Mutating a minibinder against elongation factor 1-beta

The target is elongation factor 1-beta from Halobacteriales, a protein of the translation machinery. Its sequence, which may represent a single domain, is: MQAQRTPTVTATAEVEIRVPRDGDALERDAETVLERLDAVDRAEVDGLTGVTPTLNDLQVGANVRLTLRLDGAGDPAAATREALADGFGVREVSVVEVRDPA

The site combines an exposed strand with a neighboring charged loop. The binder is a helical miniprotein of 73 residues, with the starting sequence: SREEERIIEVIDFMRRVAKEPKLVKFLIEYVEKVKSELNGEEVKSLKKNLKKRLEEIGEDFSNAEEIVFKILQ

The predicted pose of the binder on its target:
Amino acid sequence: MQAQRTPTVTATAEVEIRVPRDGDALERDAETVLERLDAVDRAEVDGLTGVTPTLNDLQVGANVRLTLRLDGAGDPAAATREALADGFGVREVSVVEVRDPA
Amino acid sequence: SREEERIIEVIDFMRRVAKEPKLVKFLIEYVEKVKSELNGEEVKSLKKNLKKRLEEIGEDFSNAEEIVFKILQ
Repeated sequence: MQAQRTPTVTATAEVEIRVPRDGDALERDAETVLERLDAVDRAEVDGLTGVTPTLNDLQVGANVRLTLRLDGAGDPAAATREALADGFGVREVSVVEVRDPA
Repeated sequence: SREEERIIEVIDFMRRVAKEPKLVKFLIEYVEKVKSELNGEEVKSLKKNLKKRLEEIGEDFSNAEEIVFKILQ
């Protein structure tokens, strides 16, 4: 009946996330945490900015490129920040920039 | 104890670095921070007990072990 397209937003962000202590590939583990968020289709870590162990997990800072599905009217950068900040394991979000399609 | 928690944290981080050597710069930063928070006797105790725990584990940590002990010397 209708051709339905969910709007896709491409964004970059600086994030701080909690990643399990055990794992074989820290950047992939961080991407997995982000990709489990409802709004996030794909996450790619461009670079790690910090890694600090805690008793239960690793606190990981990263620059990321994200593909998100966002439904809101309004500022896409603010919507991206909110979607990430509400996410499980996401401790901090900063420097959110929404990008035009290439 | 706090020291035991730090030993666990350092070993887990060393295990990650052994698998992904590019993380070594973060291990260095972390161990230097830990050392800066301790007095000389606490550093000596951490070094002794970390070495003991690593000997008990017997895992291969590649160059990460040498780097950590160079910082704590």

All structures are computer models, and every effect on binding is predicted from them rather than measured.

In the starting model, the binder's first helix runs from target L55 and P53 toward the target loop spanning P20 to A25. A connecting binder loop meets target L26, and the second helix lies along the target strand from L48 to P53. Each step mutates the best design so far and is compared with it. Residues belong to the binder unless marked as the target's.

The first step is I8E/E20K, and the predicted hold on the target is far looser. I8, in the first helix, only grazes target R21, whereas E20, in the connecting loop, rests against target A25 and L26 and hydrogen bonds to the latter's backbone. The variant cannot be placed reliably on the target, and the effects of the two mutations cannot be separated.

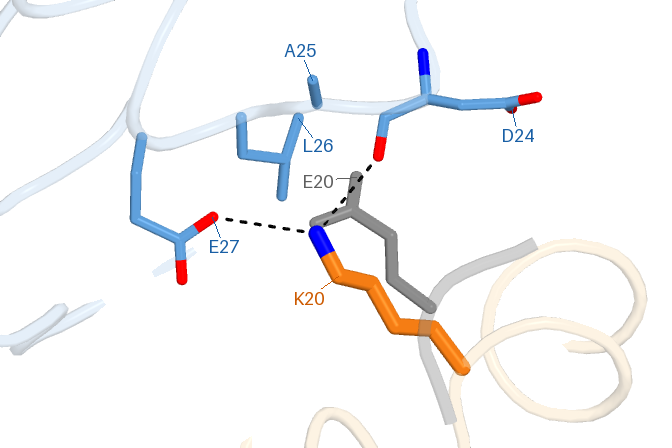
E20K is shown beside target D24, A25, L26 and E27, with the old side chain gray, the new one orange and target residues blue. Here and below, any dashes link polar atoms that lie close in one sampled model; the text counts only contacts that most of the models share.

Swapping in E9N/D12E, both in the first helix, is expected to leave an equally good binder. The shorter N9 keeps target P53 but gives up target T54 and a hydrogen bond to the target L55 backbone. E12 preserves the salt bridge to target R21. The lost contacts appear dispensable in this setting.

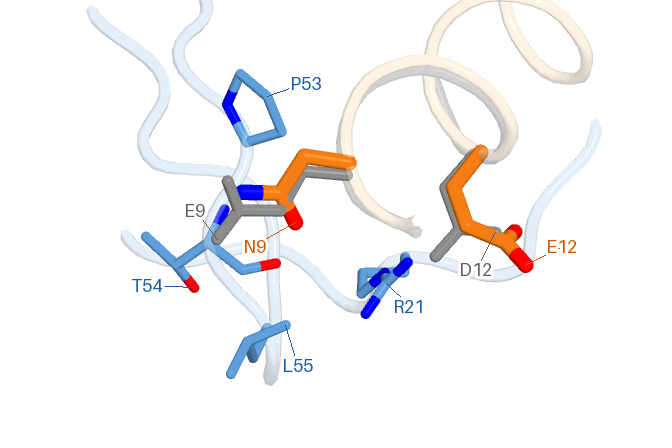
E9N/D12E is shown with target R21, P53, T54 and L55.

If E20L were made, binding would probably be severely compromised. Leucine's side chain cannot hydrogen bond to the target L26 backbone as glutamate's can, and no dependable bound arrangement emerges. This suggests that the start of the target helix needs a polar partner.

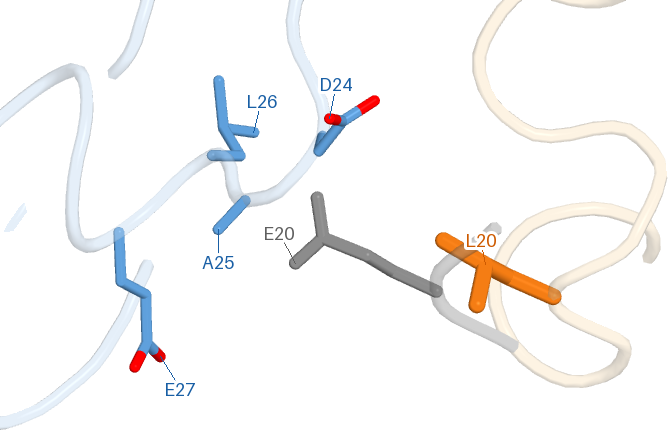
E20L is overlaid on the earlier pose, near target D24 to E27.

With E5D, in the first helix, the predicted hold is neither tighter nor looser. The shorter aspartate nearly loses the contact that glutamate makes with target L55, so that contact seems to contribute little.

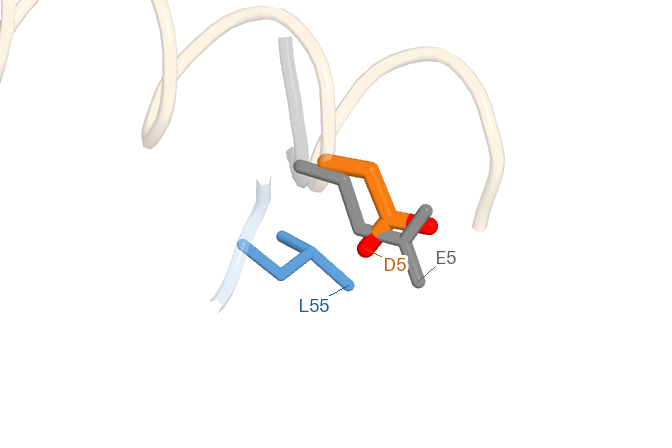
E5D is shown beside target L55.

Introducing E9K/L23Y is predicted to give a much weaker binder. K9 stays against the target but loses the hydrogen bond to its L55 backbone. In the second helix, L23 touches only target L26, while Y23 also reaches target E27 and L48 and adds hydrogen bonds. However, E20 loses its bond to target L26, and K19 its salt bridge to target D24. The bulky ring may gain contacts at its neighbors' expense, though the charge reversal at position 9 could also matter.

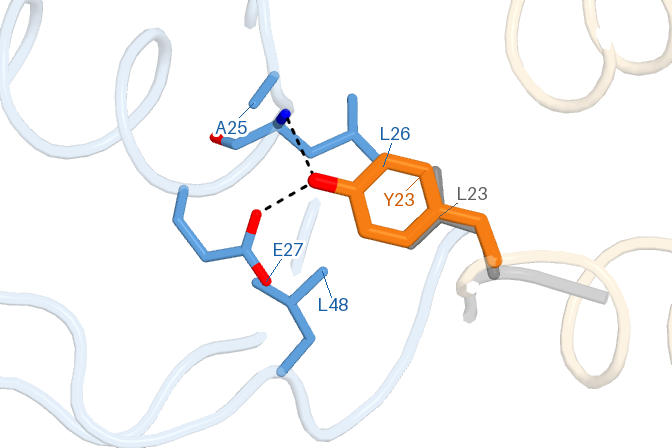
L23Y is shown with target A25, L26, E27 and L48.

Making E9Q/E20D/L23V would probably compromise binding. Q9 bonds to the backbone of target T54 instead of L55, and V23 still touches target L26. D20 keeps glutamate's charge but loses both the packing and the hydrogen bond with target L26, and the K19 salt bridge also goes. Insufficient reach at position 20 is a plausible cause, although it is not isolated.

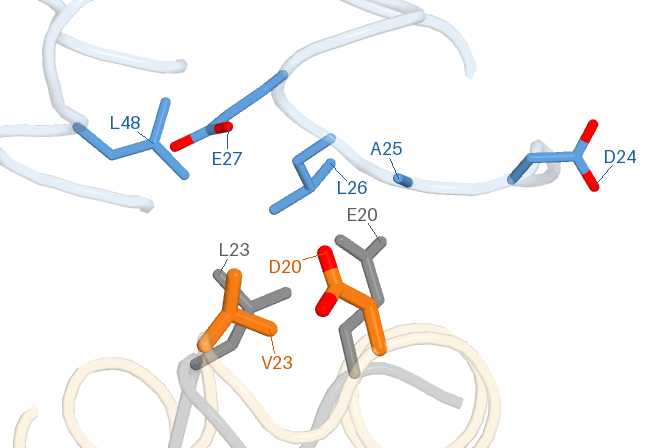
E20D/L23V is shown with target D24 to E27 and L48.

The next step is K19N/F26Y, and the modelled hold is far looser. N19, at the end of the first helix, gives up the salt bridge to target D24 and finds no lasting replacement. In the second helix, F26 lies across target L48 to V51. Tyrosine adds a hydrogen bond to the target L48 backbone but loses target T49. Either the missing charge or a hydroxyl in this flat patch could be responsible.

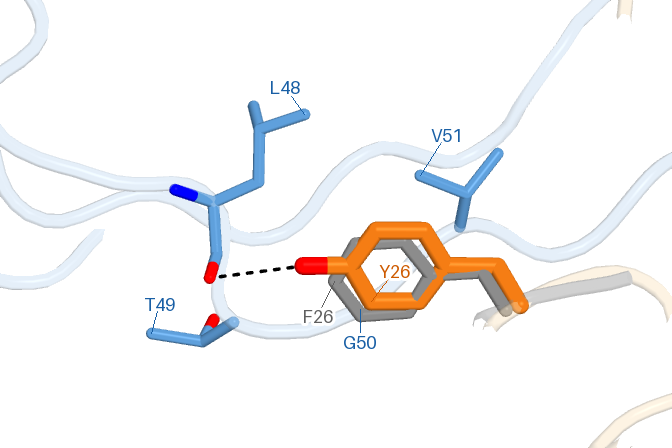
F26Y is shown with target L48, T49, G50 and V51.

Swapping in F13Y/R16I/L23H leaves predicted binding about as good. R16, in the first helix, hydrogen bonds to the backbone of target P20, R21 and D22 and pairs with target D29, whereas I16 touches only target L58. Nearby, Y13 keeps phenylalanine's contacts with target V51 and P53 and adds a bond to the former's backbone, while H23 extends to target L48. These gains may offset the loss of the arginine network.

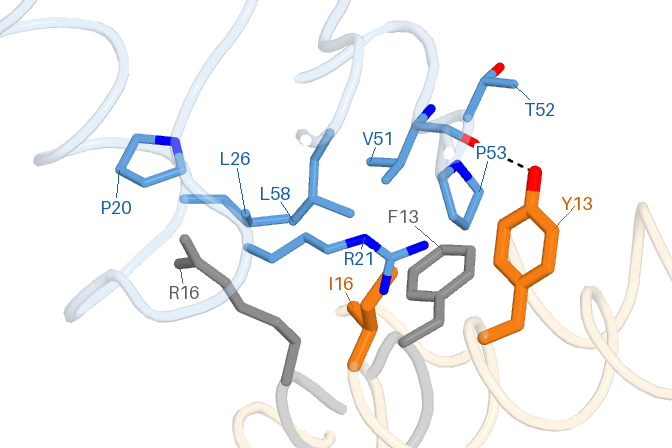
F13Y/R16I is shown with target P20, R21, L26, V51 to P53 and L58.

If F26R were made, binding would probably suffer greatly. Target G50 has no side chain, leaving a flat stretch of strand on which a phenyl ring can lie. Flexible, charged arginine is presumably a poor substitute, and the model finds no convincing way to dock it.

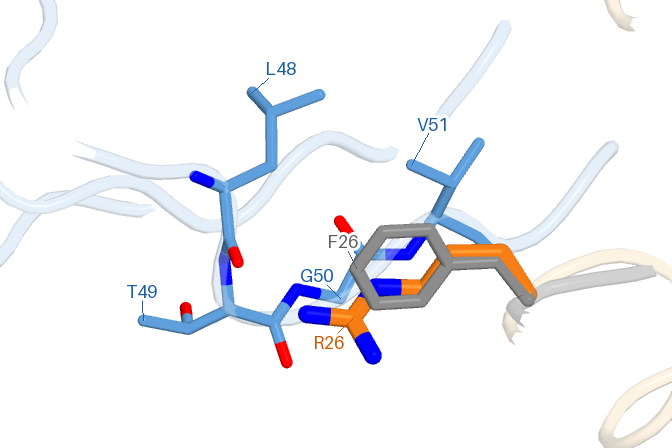
F26R is overlaid on the earlier pose, near target L48 to V51.

With R16S/F26L/Y30R, the predicted hold is much looser. The step removes the arginine that grips the target loop and both rings that the second helix lays on the strand, including Y30 against target T52 and P53. The resulting complex is too uncertain to show which loss matters most.

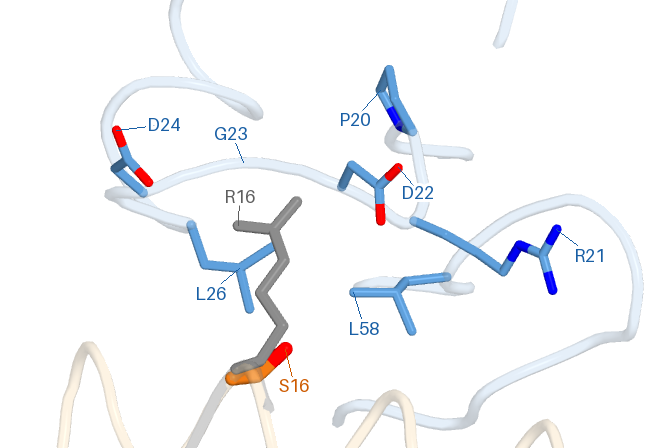
R16S is overlaid on the earlier pose, near target P20 to D24, L26 and L58.

Substituting E20Q is expected to leave an equally good binder. Glutamine has glutamate's length and keeps the hydrogen bond to the target L26 backbone. It no longer packs against that residue but adds a bond to target E27. Alongside E20L, this suggests that hydrogen bonding matters more here than negative charge. The starting design remains the best so far.

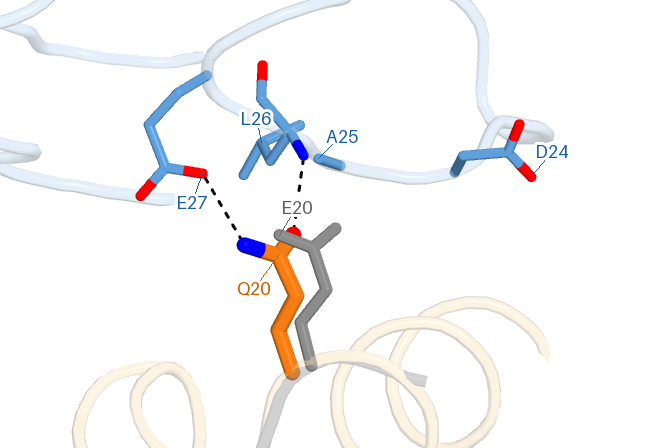
E20Q is shown with target D24 to E27.

Making D12T/Y30F would probably improve binding. T12 stays against target R21, exchanging a salt bridge for a hydrogen bond, and F30 covers target T52 and P53 as tyrosine does. The contacts do not explain the gain, although less polar side chains may be easier to bury. Both mutations are carried forward.

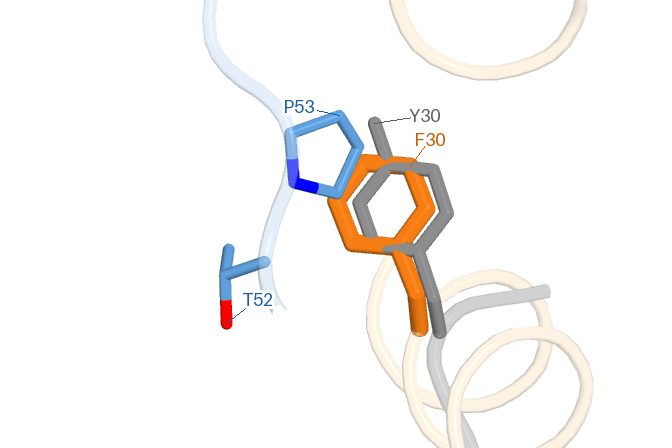
Y30F is shown with target T52 and P53.

The next step is E9M/E20Q/K22H, and the predicted hold is tighter. M9 lays a nonpolar chain along target P53 and T54 and extends the packing to target L55. Q20 keeps the backbone bond to target L26 and adds one to target E27, with which H22, in the second helix, forms a hydrogen bond in place of lysine's salt bridge. Since E20Q alone is neutral in the starting design, the gain likely involves the other mutations or the combination. All three are kept.

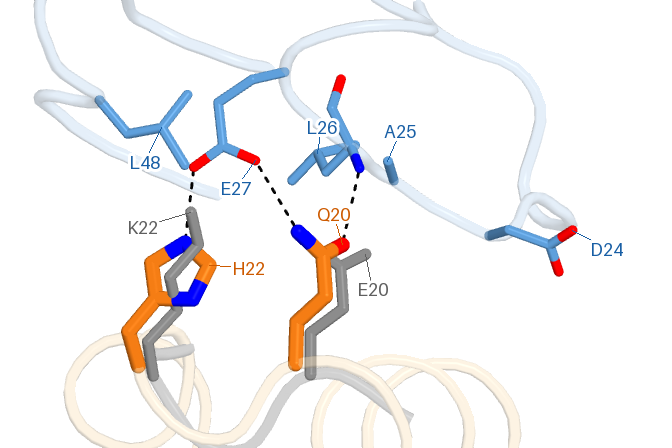
E20Q/K22H is shown with target D24 to E27 and L48.

Swapping in F13W/K19I is predicted to leave a far weaker binder. No trustworthy complex is obtained. Tryptophan may be too large for the space beside target V51 and P53, and isoleucine cannot keep lysine's salt bridge to target D24. As with K19N, a second mutation obscures the cost of losing the lysine.

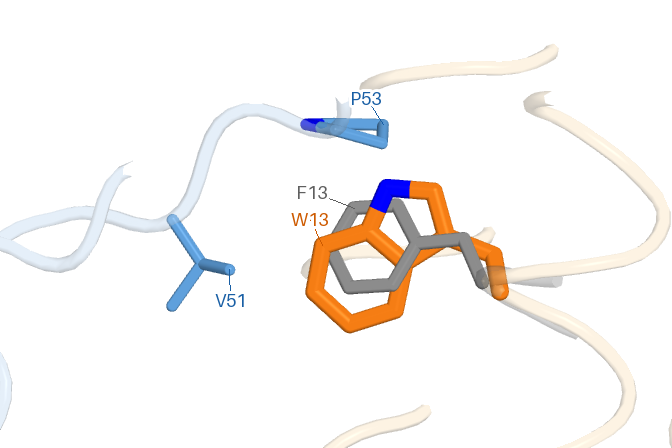
F13W is shown with target V51 and P53.

If Q20R/F26P were made, binding would probably be badly compromised. Proline removes the ring from target L48 to V51 and tends to disrupt helices, while arginine cannot accept a hydrogen bond as glutamine can near target L26. Both explanations are tentative, because the binder's placement is unresolved.

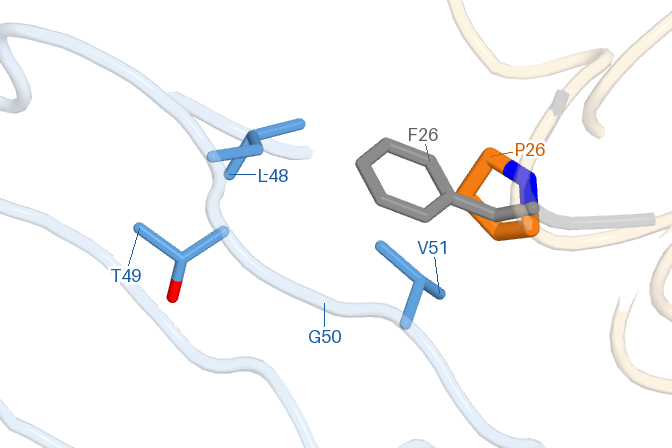
F26P is overlaid on the earlier pose, near target L48 to V51.

With E5V/I8E, the computed hold is looser. V5 still touches target L55, but position 8 leaves that leucine for a salt bridge with target R21, and M9 also loses touch with the leucine. The new charge pair apparently does not repay the lost nonpolar cover.

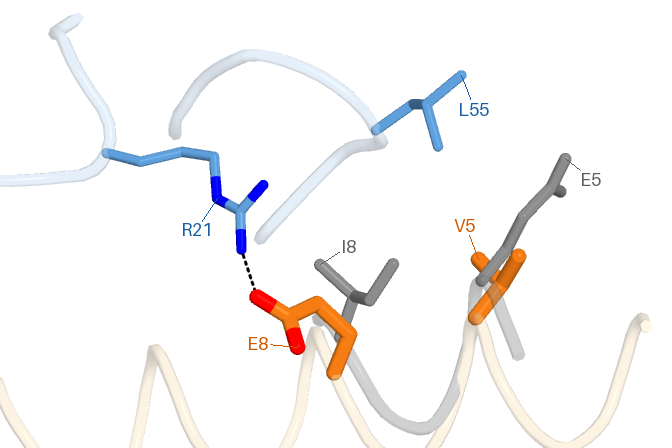
E5V/I8E is shown with target R21 and L55.

Substituting F13M is expected to give a stronger binder. Methionine meets target V51 and P53 just as phenylalanine does, while M9 loses target L55 and F30 loses target T52. The contacts alone do not account for the gain, but a flexible chain may fit this spot better than a rigid ring. The mutation is kept.

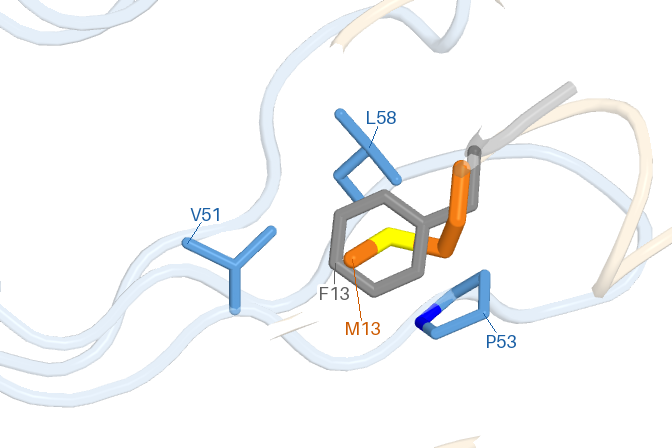
F13M is shown with target V51, P53 and L58.

The best design overall carries E9M/D12T/F13M/E20Q/K22H/Y30F. It is predicted to bind far better than the start, with a confidently modelled interface. Its sequence is: SREEERIIMVITMMRRVAKQPHLVKFLIEFVEKVKSELNGEEVKSLKKNLKKRLEEIGEDFSNAEEIVFKILQ

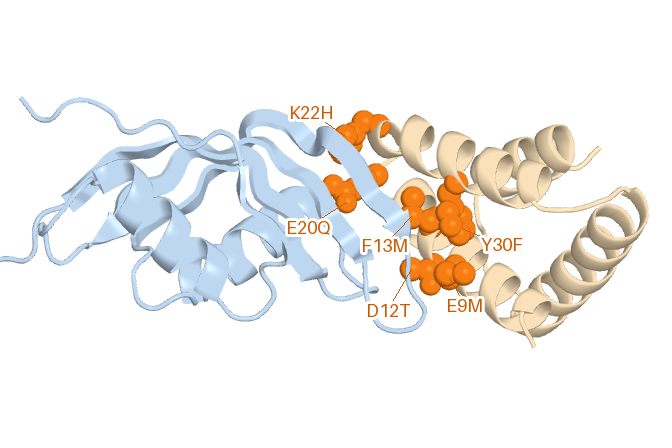
The final complex is shown with the target pale blue, the binder pale orange and side chains that differ from the start as orange spheres.

Along the target strand and adjoining L55, the predictions favor nonpolar side chains: phenylalanine at binder position 26 over target L48 to V51, methionine at 13 against target V51 and P53, and I8, M9 and F30 around target P53 to L55. On the charged side of the site they favor polar partners. Position 20 suits glutamine or glutamate, long enough to bond to the target L26 backbone, with K19 facing target D24, H22 facing target E27 and T12 beside target R21. Support for M9, T12, H22 and F30 comes only from combined mutations. R16 ties into the target loop backbone and D29, although one combination replaces it without predicted loss, and position 5 tolerates shortening.

The predictions argue most directly against leucine at 20 and arginine at 26. On the less certain evidence of combined mutations, they also disfavor other replacements of F26, a short or positive residue at 20, loss of K19, glutamate at 8, tryptophan at 13, and lysine at 9 paired with tyrosine at 23. Extra hydrogen bonds or salt bridges do not reliably improve predicted binding when existing contacts are given up for them.